A loop glycine, with no side chain to shield its backbone, was the most distinctive residue of this site on an adhesin from Bacillaceae. A nanobody sat against that loop and reached across neighbouring strands and a helix. All structures and changes in binding described here came from computation, and none was checked by experiment.

The target, possibly one domain of the adhesin: MNITNEAKEVLLNAMEENKSEGIRFFLNQGGCCGPQIGVSLDSAQATDKVEEINGVSVAFDTNVITMTDDITLDIQDGGLVLVGVPDSGCC

The starting nanobody: QLQLVESGGGLVQAGGSLRLSCTASGSTFAMGWFRQGPGKEREFVAVIYRVSGITYYVDSVKGRFTISRDNAKNTLYLQMNSLKSEDTAVYYCAATQEIIGPLGDYWGKGTRVTVSS

The predicted pose of the binder on its target:
């Protein structure tokens, strides 16, 4: 996955306020569309795969590792968003 | 449920100034302004992030508009100077409570700004 420089700047400041060492990707339990990718400002868990991406510590829950390969974290229209996540269109 | 209430819209002559306000009912990570002119799609105007104070603006308003916030009052401001007729629009307050998410999770009802020539 990738993190743009604009997203990095916002993230690093948010991590400092939240006193978190990085961001963590995980699977949210989904409804009719199935599990969805979630992200939060949390510490890595013992079983996470941890990588440094553009100076940001990123932890991946084991069940999400392959789902994030092509995702970019970017600033779009004032929001910090995940780019490259398929729109589910079910339900 | 986060609620956003805008105020400060009105009629102003070109070259004039207005200040918009938006009060949030709870804590936000980011707040910002969008606008929708007659017959146009809603467009991003400006954002401010609560912690960093980092701001972004659409190019057409840089140098004329200033976004700011009062964290103690949960209030967002947009100071609009050197107004032009193309700034005529309904201005919407937008917010997100999540650090990662689109700015427009929550929307106000909008406040109308009309710039006359």
């Amino acid at each position: 996955m990738n993190i743009t420089n604009e997203a990095k700047e916002v993230l690093l400041n948010a991590m400092e306020e939240n006193k978190s060492e990085g961001i963590r990707f995980f699977l949210n339990q989904g409804g009719c569309c199935g599990p969805q990718i979630g992200v939060s400002l949390d510490s890595a868990q013992a079983t996470d795969k941890v990588e440094e991406i553009n100076g940001v510590s990123v932890a991946f829950d084991t069940n999400v590792i392959t789902m994030t390969d092509d995702i970019t974290l970017d600033i779009q229209d004032g929001g910090l968003v995940l780019v490259g996540v398929p729109d589910s269109g079910c339900c | 449920q986060l609620q956003l209430v805008e105020s400060g819209g009105g009629l102003v002559q070109a070259g004039g100034s207005l200040r918009l306000s938006c009060t949030a009912s709870g804590s936000t990570f980011a707040m910002g302004w969008f606008r929708q002119g007659p017959g146009k799609e809603r467009e991003f105007v400006a954002v401010i992030y609560r912690v960093s104070g980092i701001t972004y603006y659409v190019d057409s308003v840089k140098g004329r508009f200033t976004i700011s916030r009062d964290n103690a009052k949960n209030t967002l401001y947009l100071q609009m100077n050197s107004l032009k007729s193309e700034d005529t629009a309904v201005y919407y307050c937008a917010a997100t409570q999540e650090i990662i998410g689109p700015l427009g999770d929550y929307w106000g009802k909008g406040t109308r700004v009309t710039v006359s020539s």

Numbering runs sequentially along each chain rather than by an antibody scheme. At the start, the nanobody's Phe34, Phe44, Val47 and Leu103 gathered around the target's Asp77–Gly78 loop, and its Tyr49 hydrogen-bonded to the Gly78 backbone. Its Phe29 and residues from Arg50 to Ile54 faced the helix, while Ile99, Ile100 and Gly101 reached the strands.

The I99W variant was predicted to bind more tightly and became the current lead. Isoleucine had touched the target's Ala14 and Leu41, whereas tryptophan reached Leu11, Ile23, Val39, Ser40, Leu41 and Leu80. The large ring probably filled a hydrophobic pocket between helix and strands that isoleucine had only skimmed.

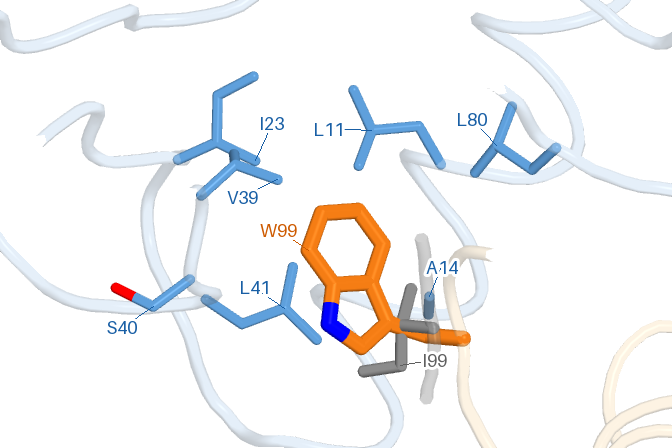
I99W, with the old side chain in gray, the new one in orange and target residues, including Leu11, Ile23 and Leu41, in blue. Only one of the repeated predictions is pictured each time, with dashes for its possible hydrogen bonds; only those that persist from model to model count as bonds in the text.

Computed binding went down sharply with W99F and I100V, and the pair was dropped. Both side chains shrank, one in the pocket and one beside the target's Val39 and Leu82. No reliable complex emerged, so lost hydrophobic filling was only a plausible explanation.

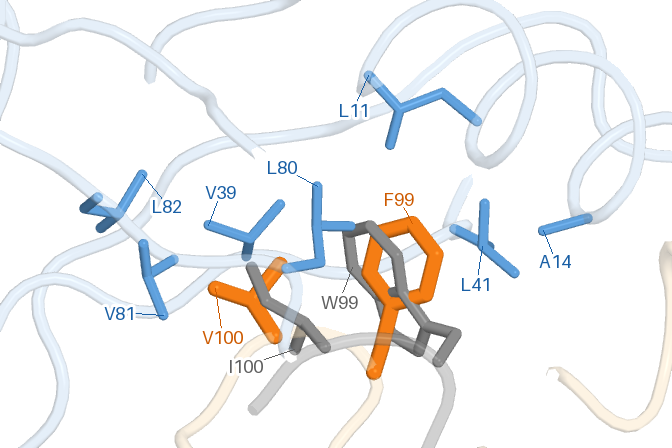
W99F and I100V near the target's Leu11, Val39, Leu41 and Leu80.

Y49F with I100D was predicted to be severely damaging, and the nanobody could not be placed with confidence. Phenylalanine lacks the hydroxyl available to bond with the target's Gly78, and aspartate brought a charge to a position facing its nonpolar Val39 and Leu82. Either might have been responsible.

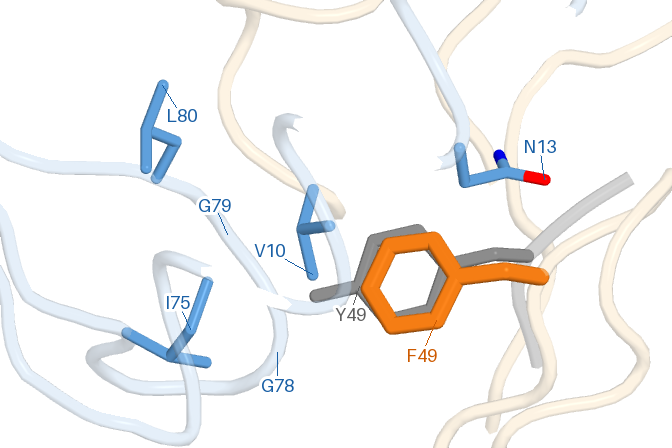
Y49F beside the target's Val10, Ile75 and Gly78.

Combining F29Y and W99L decreased predicted affinity greatly. In the lead, the nanobody's Phe29 lay on the target's Val10 and Ala14 while Trp99 occupied the pocket. The variant's position was too uncertain to show what the added hydroxyl or the smaller leucine did.

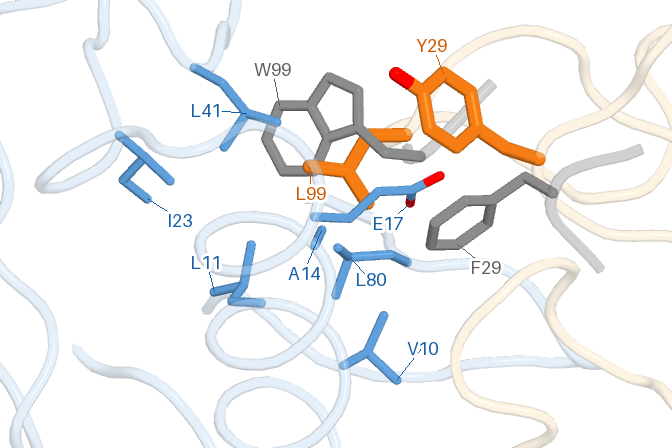
F29Y and W99L with the target's Val10, Leu11, Ala14 and Leu41.

I54L and Y56R together were predicted to be tolerated, with no gain to carry forward. Leucine covered the target's Glu9 and Val10 as isoleucine had. Arginine lost tyrosine's hydrogen bond to the backbone of the target's Glu6 but still lay against that residue, its positive charge perhaps suiting this acidic stretch of helix.

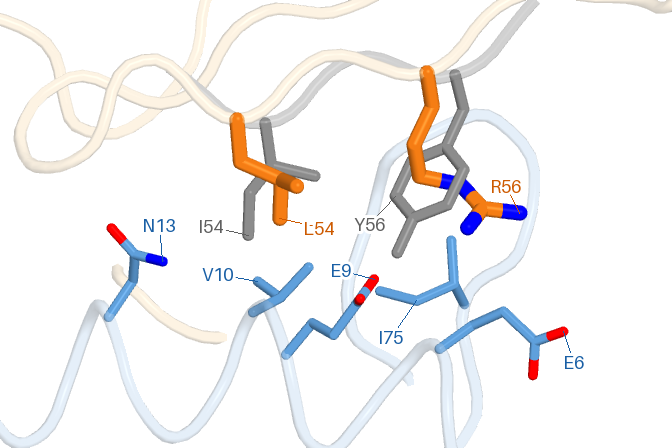
I54L and Y56R alongside the target's Glu6, Glu9 and Val10.

With W99L alone, the nanobody was predicted to bind much more weakly. Leucine kept the target's Leu11, Leu41 and Leu80 but no longer reached Ile23, Val39 or Ser40. Hydrophobic character was apparently insufficient without the bulk to fill the pocket, and this mutation could have accounted for the earlier loss alongside F29Y.

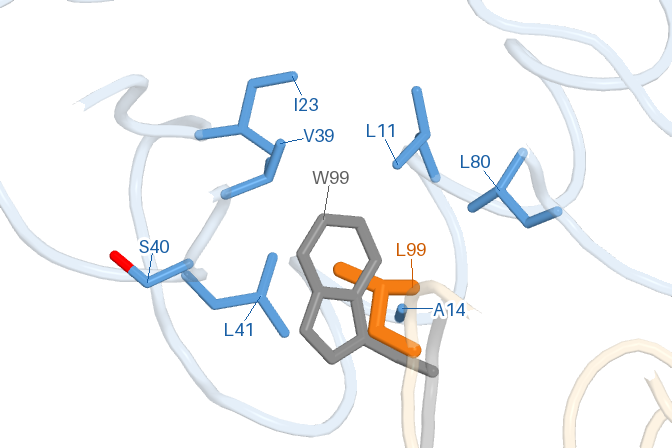
W99L among the target's Leu11, Ile23, Val39, Leu41 and Leu80.

V51S left computed binding essentially unchanged, and the lead kept valine. Serine stayed against the target's Glu17 and added a hydrogen bond to it. Such a bond may gain little where water can satisfy both partners equally well.

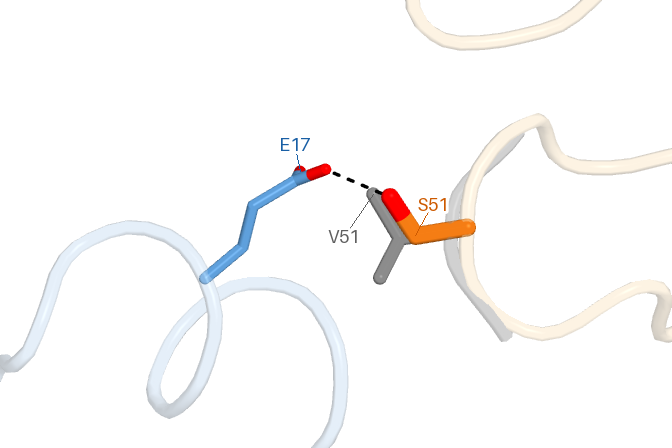
V51S next to the target's Glu17.

Predicted affinity decreased with R50P and I54Y. Proline gave up the salt bridge to the target's Glu17, although its backbone bonded to Asn13, and tyrosine took over isoleucine's place on the target's Glu9 and Val10. The nanobody's Tyr56 also lost its bond to Glu6 on the helix. Lost charge pairing or a stiffened loop might explain the result, but the tyrosine could not be excluded.

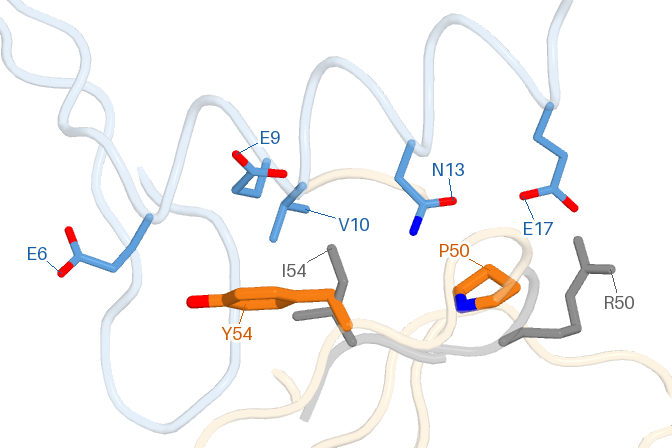
R50P and I54Y with the target's Glu9, Val10, Asn13 and Glu17.

The variant carrying V47S and Y49V was predicted to bind more weakly. Serine only grazed the target's Gly78, where valine had fitted against it. At nanobody position 49, the new valine lost the hydrogen bond to that glycine and scarcely reached the target's Val10. Shortening both side chains probably left the target loop poorly supported.

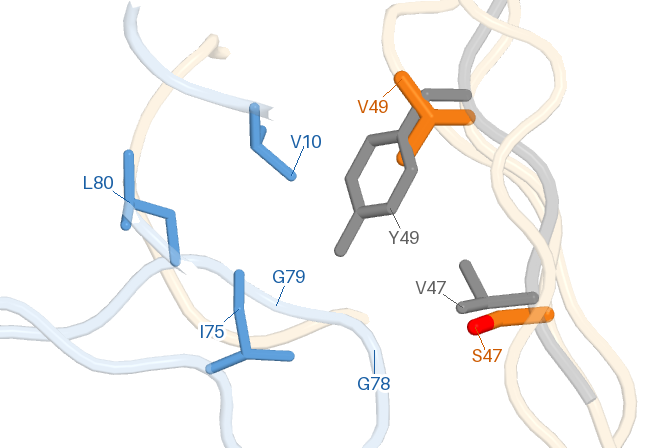
V47S and Y49V near the target's Val10, Ile75 and Gly78.

Computed binding went up with F29Y and S52G, and both joined Trp99 in the current lead. Tyrosine kept the target's Ala14 but left Val10, and glycine nearly withdrew from Asn13. Meanwhile the nanobody's Val51 picked up Asn13, its Tyr49 gained a hydrogen bond to the target's Leu80 backbone, and its Ile100 met that same leucine. The benefit may have come from this resettling, though neither mutation could be credited alone.

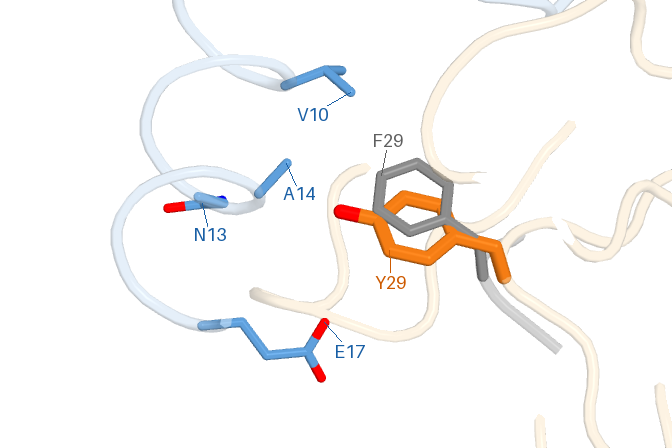
F29Y beside the target's Val10, Asn13, Ala14 and Glu17.

On this new lead, W99R was predicted to be highly damaging, and no trustworthy binding arrangement was found. Tryptophan had been surrounded by the target's Leu11, Ile23, Val39, Leu41 and Leu80, a lining that presumably offered nothing to compensate a buried positive charge.

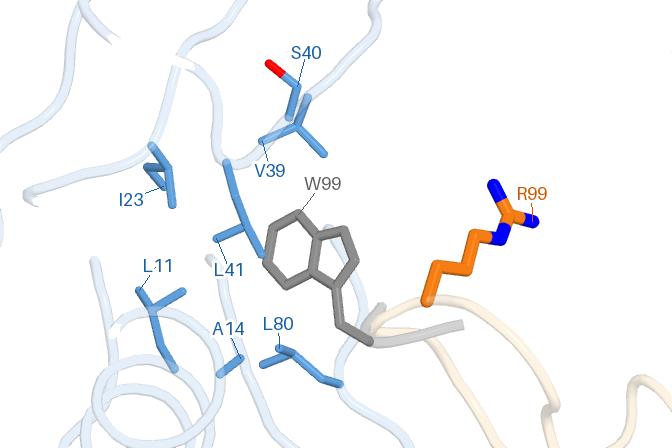
W99R, laid onto the earlier design's pose, among the target's Leu11, Ile23, Val39 and Leu41.

Together, V47L, G52A and Y56D produced a large decrease in predicted affinity. Leucine still met the target's Gly78, and alanine found no steady partner. Aspartate lost tyrosine's hydrogen bonds to the target's Glu6 and Glu9 and merely brushed Ile75, while the nanobody's Tyr49 lost its bond to Gly78. Since arginine had been tolerated at position 56, repulsion from the glutamates was a reasonable, though unisolated, suspect.

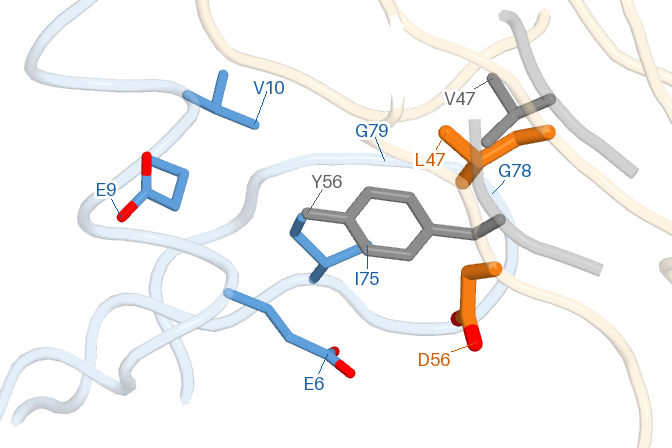
V47L and Y56D with the target's Glu6, Glu9, Ile75 and Gly78.

Y49T plus G101V sent computed binding steeply down and left no dependable model of the complex. The original tyrosine had bonded to the target backbone at Gly78 and Leu80, and the glycine had paired its own backbone with Leu80. Threonine was probably too short to substitute, and valine may have crowded the pairing.

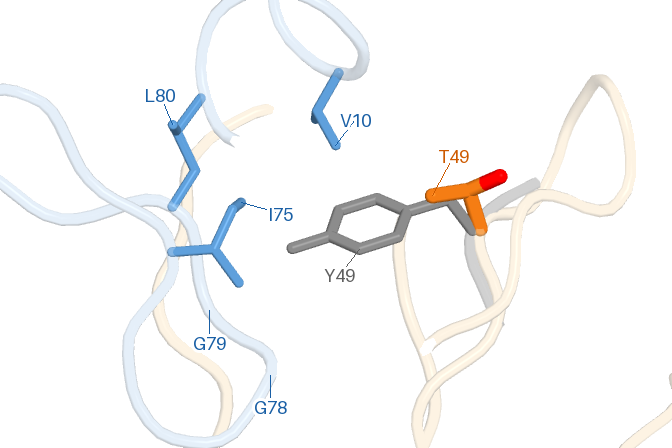
Y49T, laid onto the earlier design's pose, near the target's Val10, Gly78 and Leu80.

Y49S by itself was predicted to weaken binding drastically, again without a convincing docked position. Serine retains a hydroxyl, but it seemingly could not replace a ring that both rested on the target's Val10 and carried that hydroxyl out to Gly78 and Leu80.

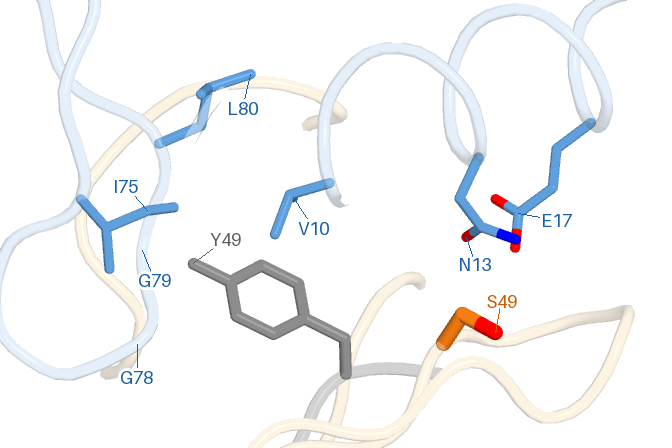
Y49S with the target's Val10, Ile75, Gly78 and Leu80.

Repeated on the lead containing Tyr29 and Gly52, W99L again decreased predicted affinity, though less severely. Leucine touched the target's Ala14, Leu41 and Leu80 but gave up Leu11, Ile23, Val39 and Ser40, once more suggesting an underfilled pocket.

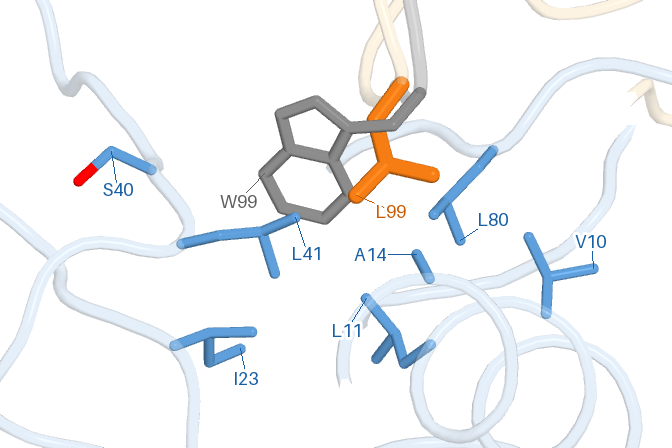
W99L beside the target's Leu11, Ala14, Leu41 and Leu80.

I54N with I100W was predicted to be damaging. Asparagine exchanged packing on the target's Glu9 and Val10 for hydrogen bonds to Glu9 and Asn13. The new tryptophan added the target's Leu73 and Val81 to isoleucine's contacts, but the nanobody's Trp99 lost touch with Ile23 in the pocket. The adjacent tryptophans may have competed for room, or the loss of nonpolar cover on the helix may have outweighed the gains.

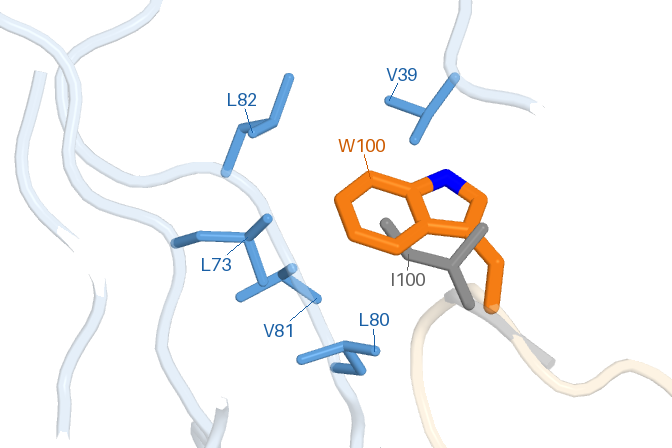
I100W against the target's Val39, Leu73, Leu80, Val81 and Leu82.

The combination of V51S, W99I and I100F was predicted to be advantageous and became the current lead. Back at isoleucine, nanobody position 99 touched only the target's Ala14 and Leu41. Phenylalanine at 100, however, now reached the target's Leu11, Ser40, Leu41 and Leu73 as well as Val39 and Leu80, covering much of tryptophan's former territory. Serine stayed on the target's Glu17 and had earlier been neutral alone. The likeliest reading was that the pocket could take its aromatic ring from either position.

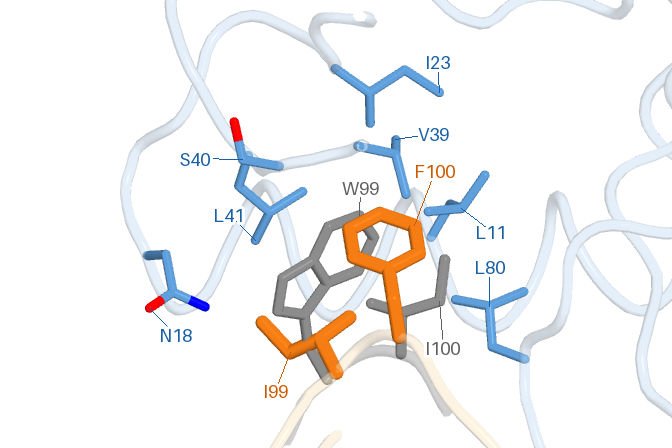
W99I and I100F among the target's Leu11, Val39, Ser40, Leu41 and Leu80.

Against that lead, computed binding went down with V47N, Y49F and G52Q. Phenylalanine lay on the target's Val10 and Ile75 but lost the bond to Gly78, which asparagine now made instead. Glutamine reached the target's Asn13, and the nanobody's Tyr56 lost its bond to Glu9 on the helix. The replacement contacts apparently fell short of the originals, though the cost could not be assigned to one mutation.

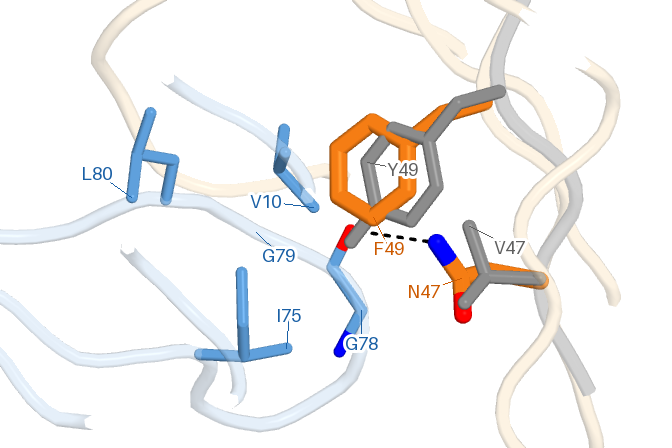
V47N and Y49F near the target's Val10, Ile75 and Gly78.

A variant with Y29F, I99L and G101S was predicted to bind more weakly. Phenylalanine kept the target's Val10 and Ala14, leucine added Leu80, and serine preserved the backbone bond to that residue. The nanobody's Phe100 traded the target's Leu41 for Ile23. These small shifts did not clearly explain the loss.

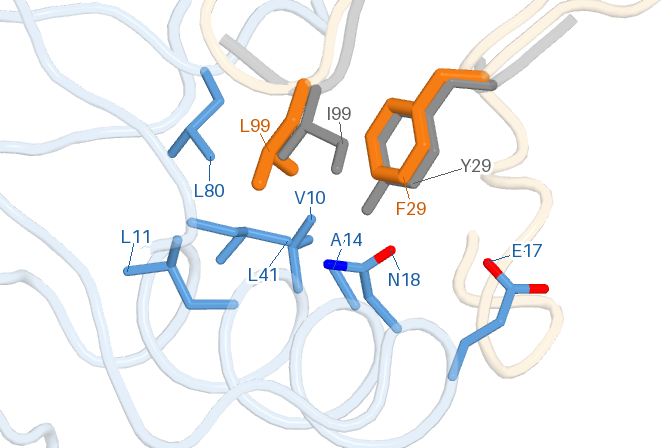
Y29F and I99L with the target's Val10, Ala14, Leu41 and Leu80.

The best design overall was therefore the lead that differed from the start by F29Y, V51S, S52G and I100F. It was predicted to bind far more tightly than the starting nanobody, with moderate confidence in its modelled interface.

Its sequence: QLQLVESGGGLVQAGGSLRLSCTASGSTYAMGWFRQGPGKEREFVAVIYRSGGITYYVDSVKGRFTISRDNAKNTLYLQMNSLKSEDTAVYYCAATQEIFGPLGDYWGKGTRVTVSS

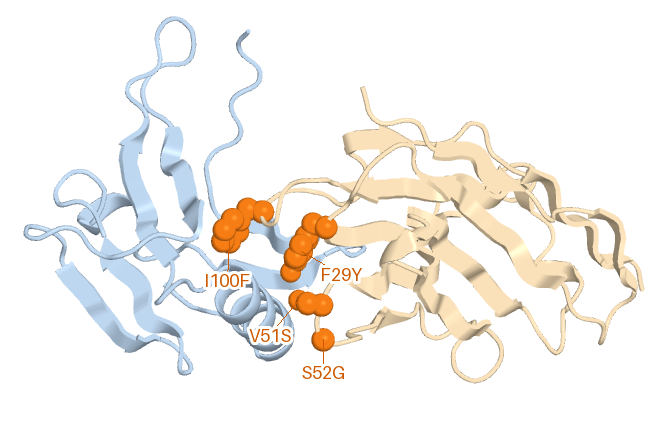
The whole final complex, with the target in pale blue, the nanobody in pale orange and the side chains that differ from the start as orange spheres.

Above all, the predictions favored an aromatic ring in the target's hydrophobic pocket around Leu11, Val39, Leu41 and Leu80. The nanobody's Trp99 served, and Phe100 beside Ile99 served in the best design. Leucine or arginine in place of that tryptophan was disfavored, as were variants with aspartate at 100 or tryptophan at both positions. The predictions also favored the nanobody's Tyr49, long enough to cover the target's Val10 and bond to its Gly78 backbone, and every variant that replaced it fared worse. Nearby, the best design kept Gly101 paired with the target's Leu80, and Phe34, Phe44, Val47 and Leu103 around the target loop.

Along the target helix, the preferred arrangement had the nanobody's Tyr29 and a nonpolar residue at 54 over Val10, Arg50 paired with Glu17, glycine at 52, and Tyr56 bonded to Glu6 and Glu9. Most of those preferences rested on combined mutations and were less certain. Nanobody position 51 accepted valine or serine, and 56 tolerated arginine, but a negative charge facing that acidic helix appeared best avoided.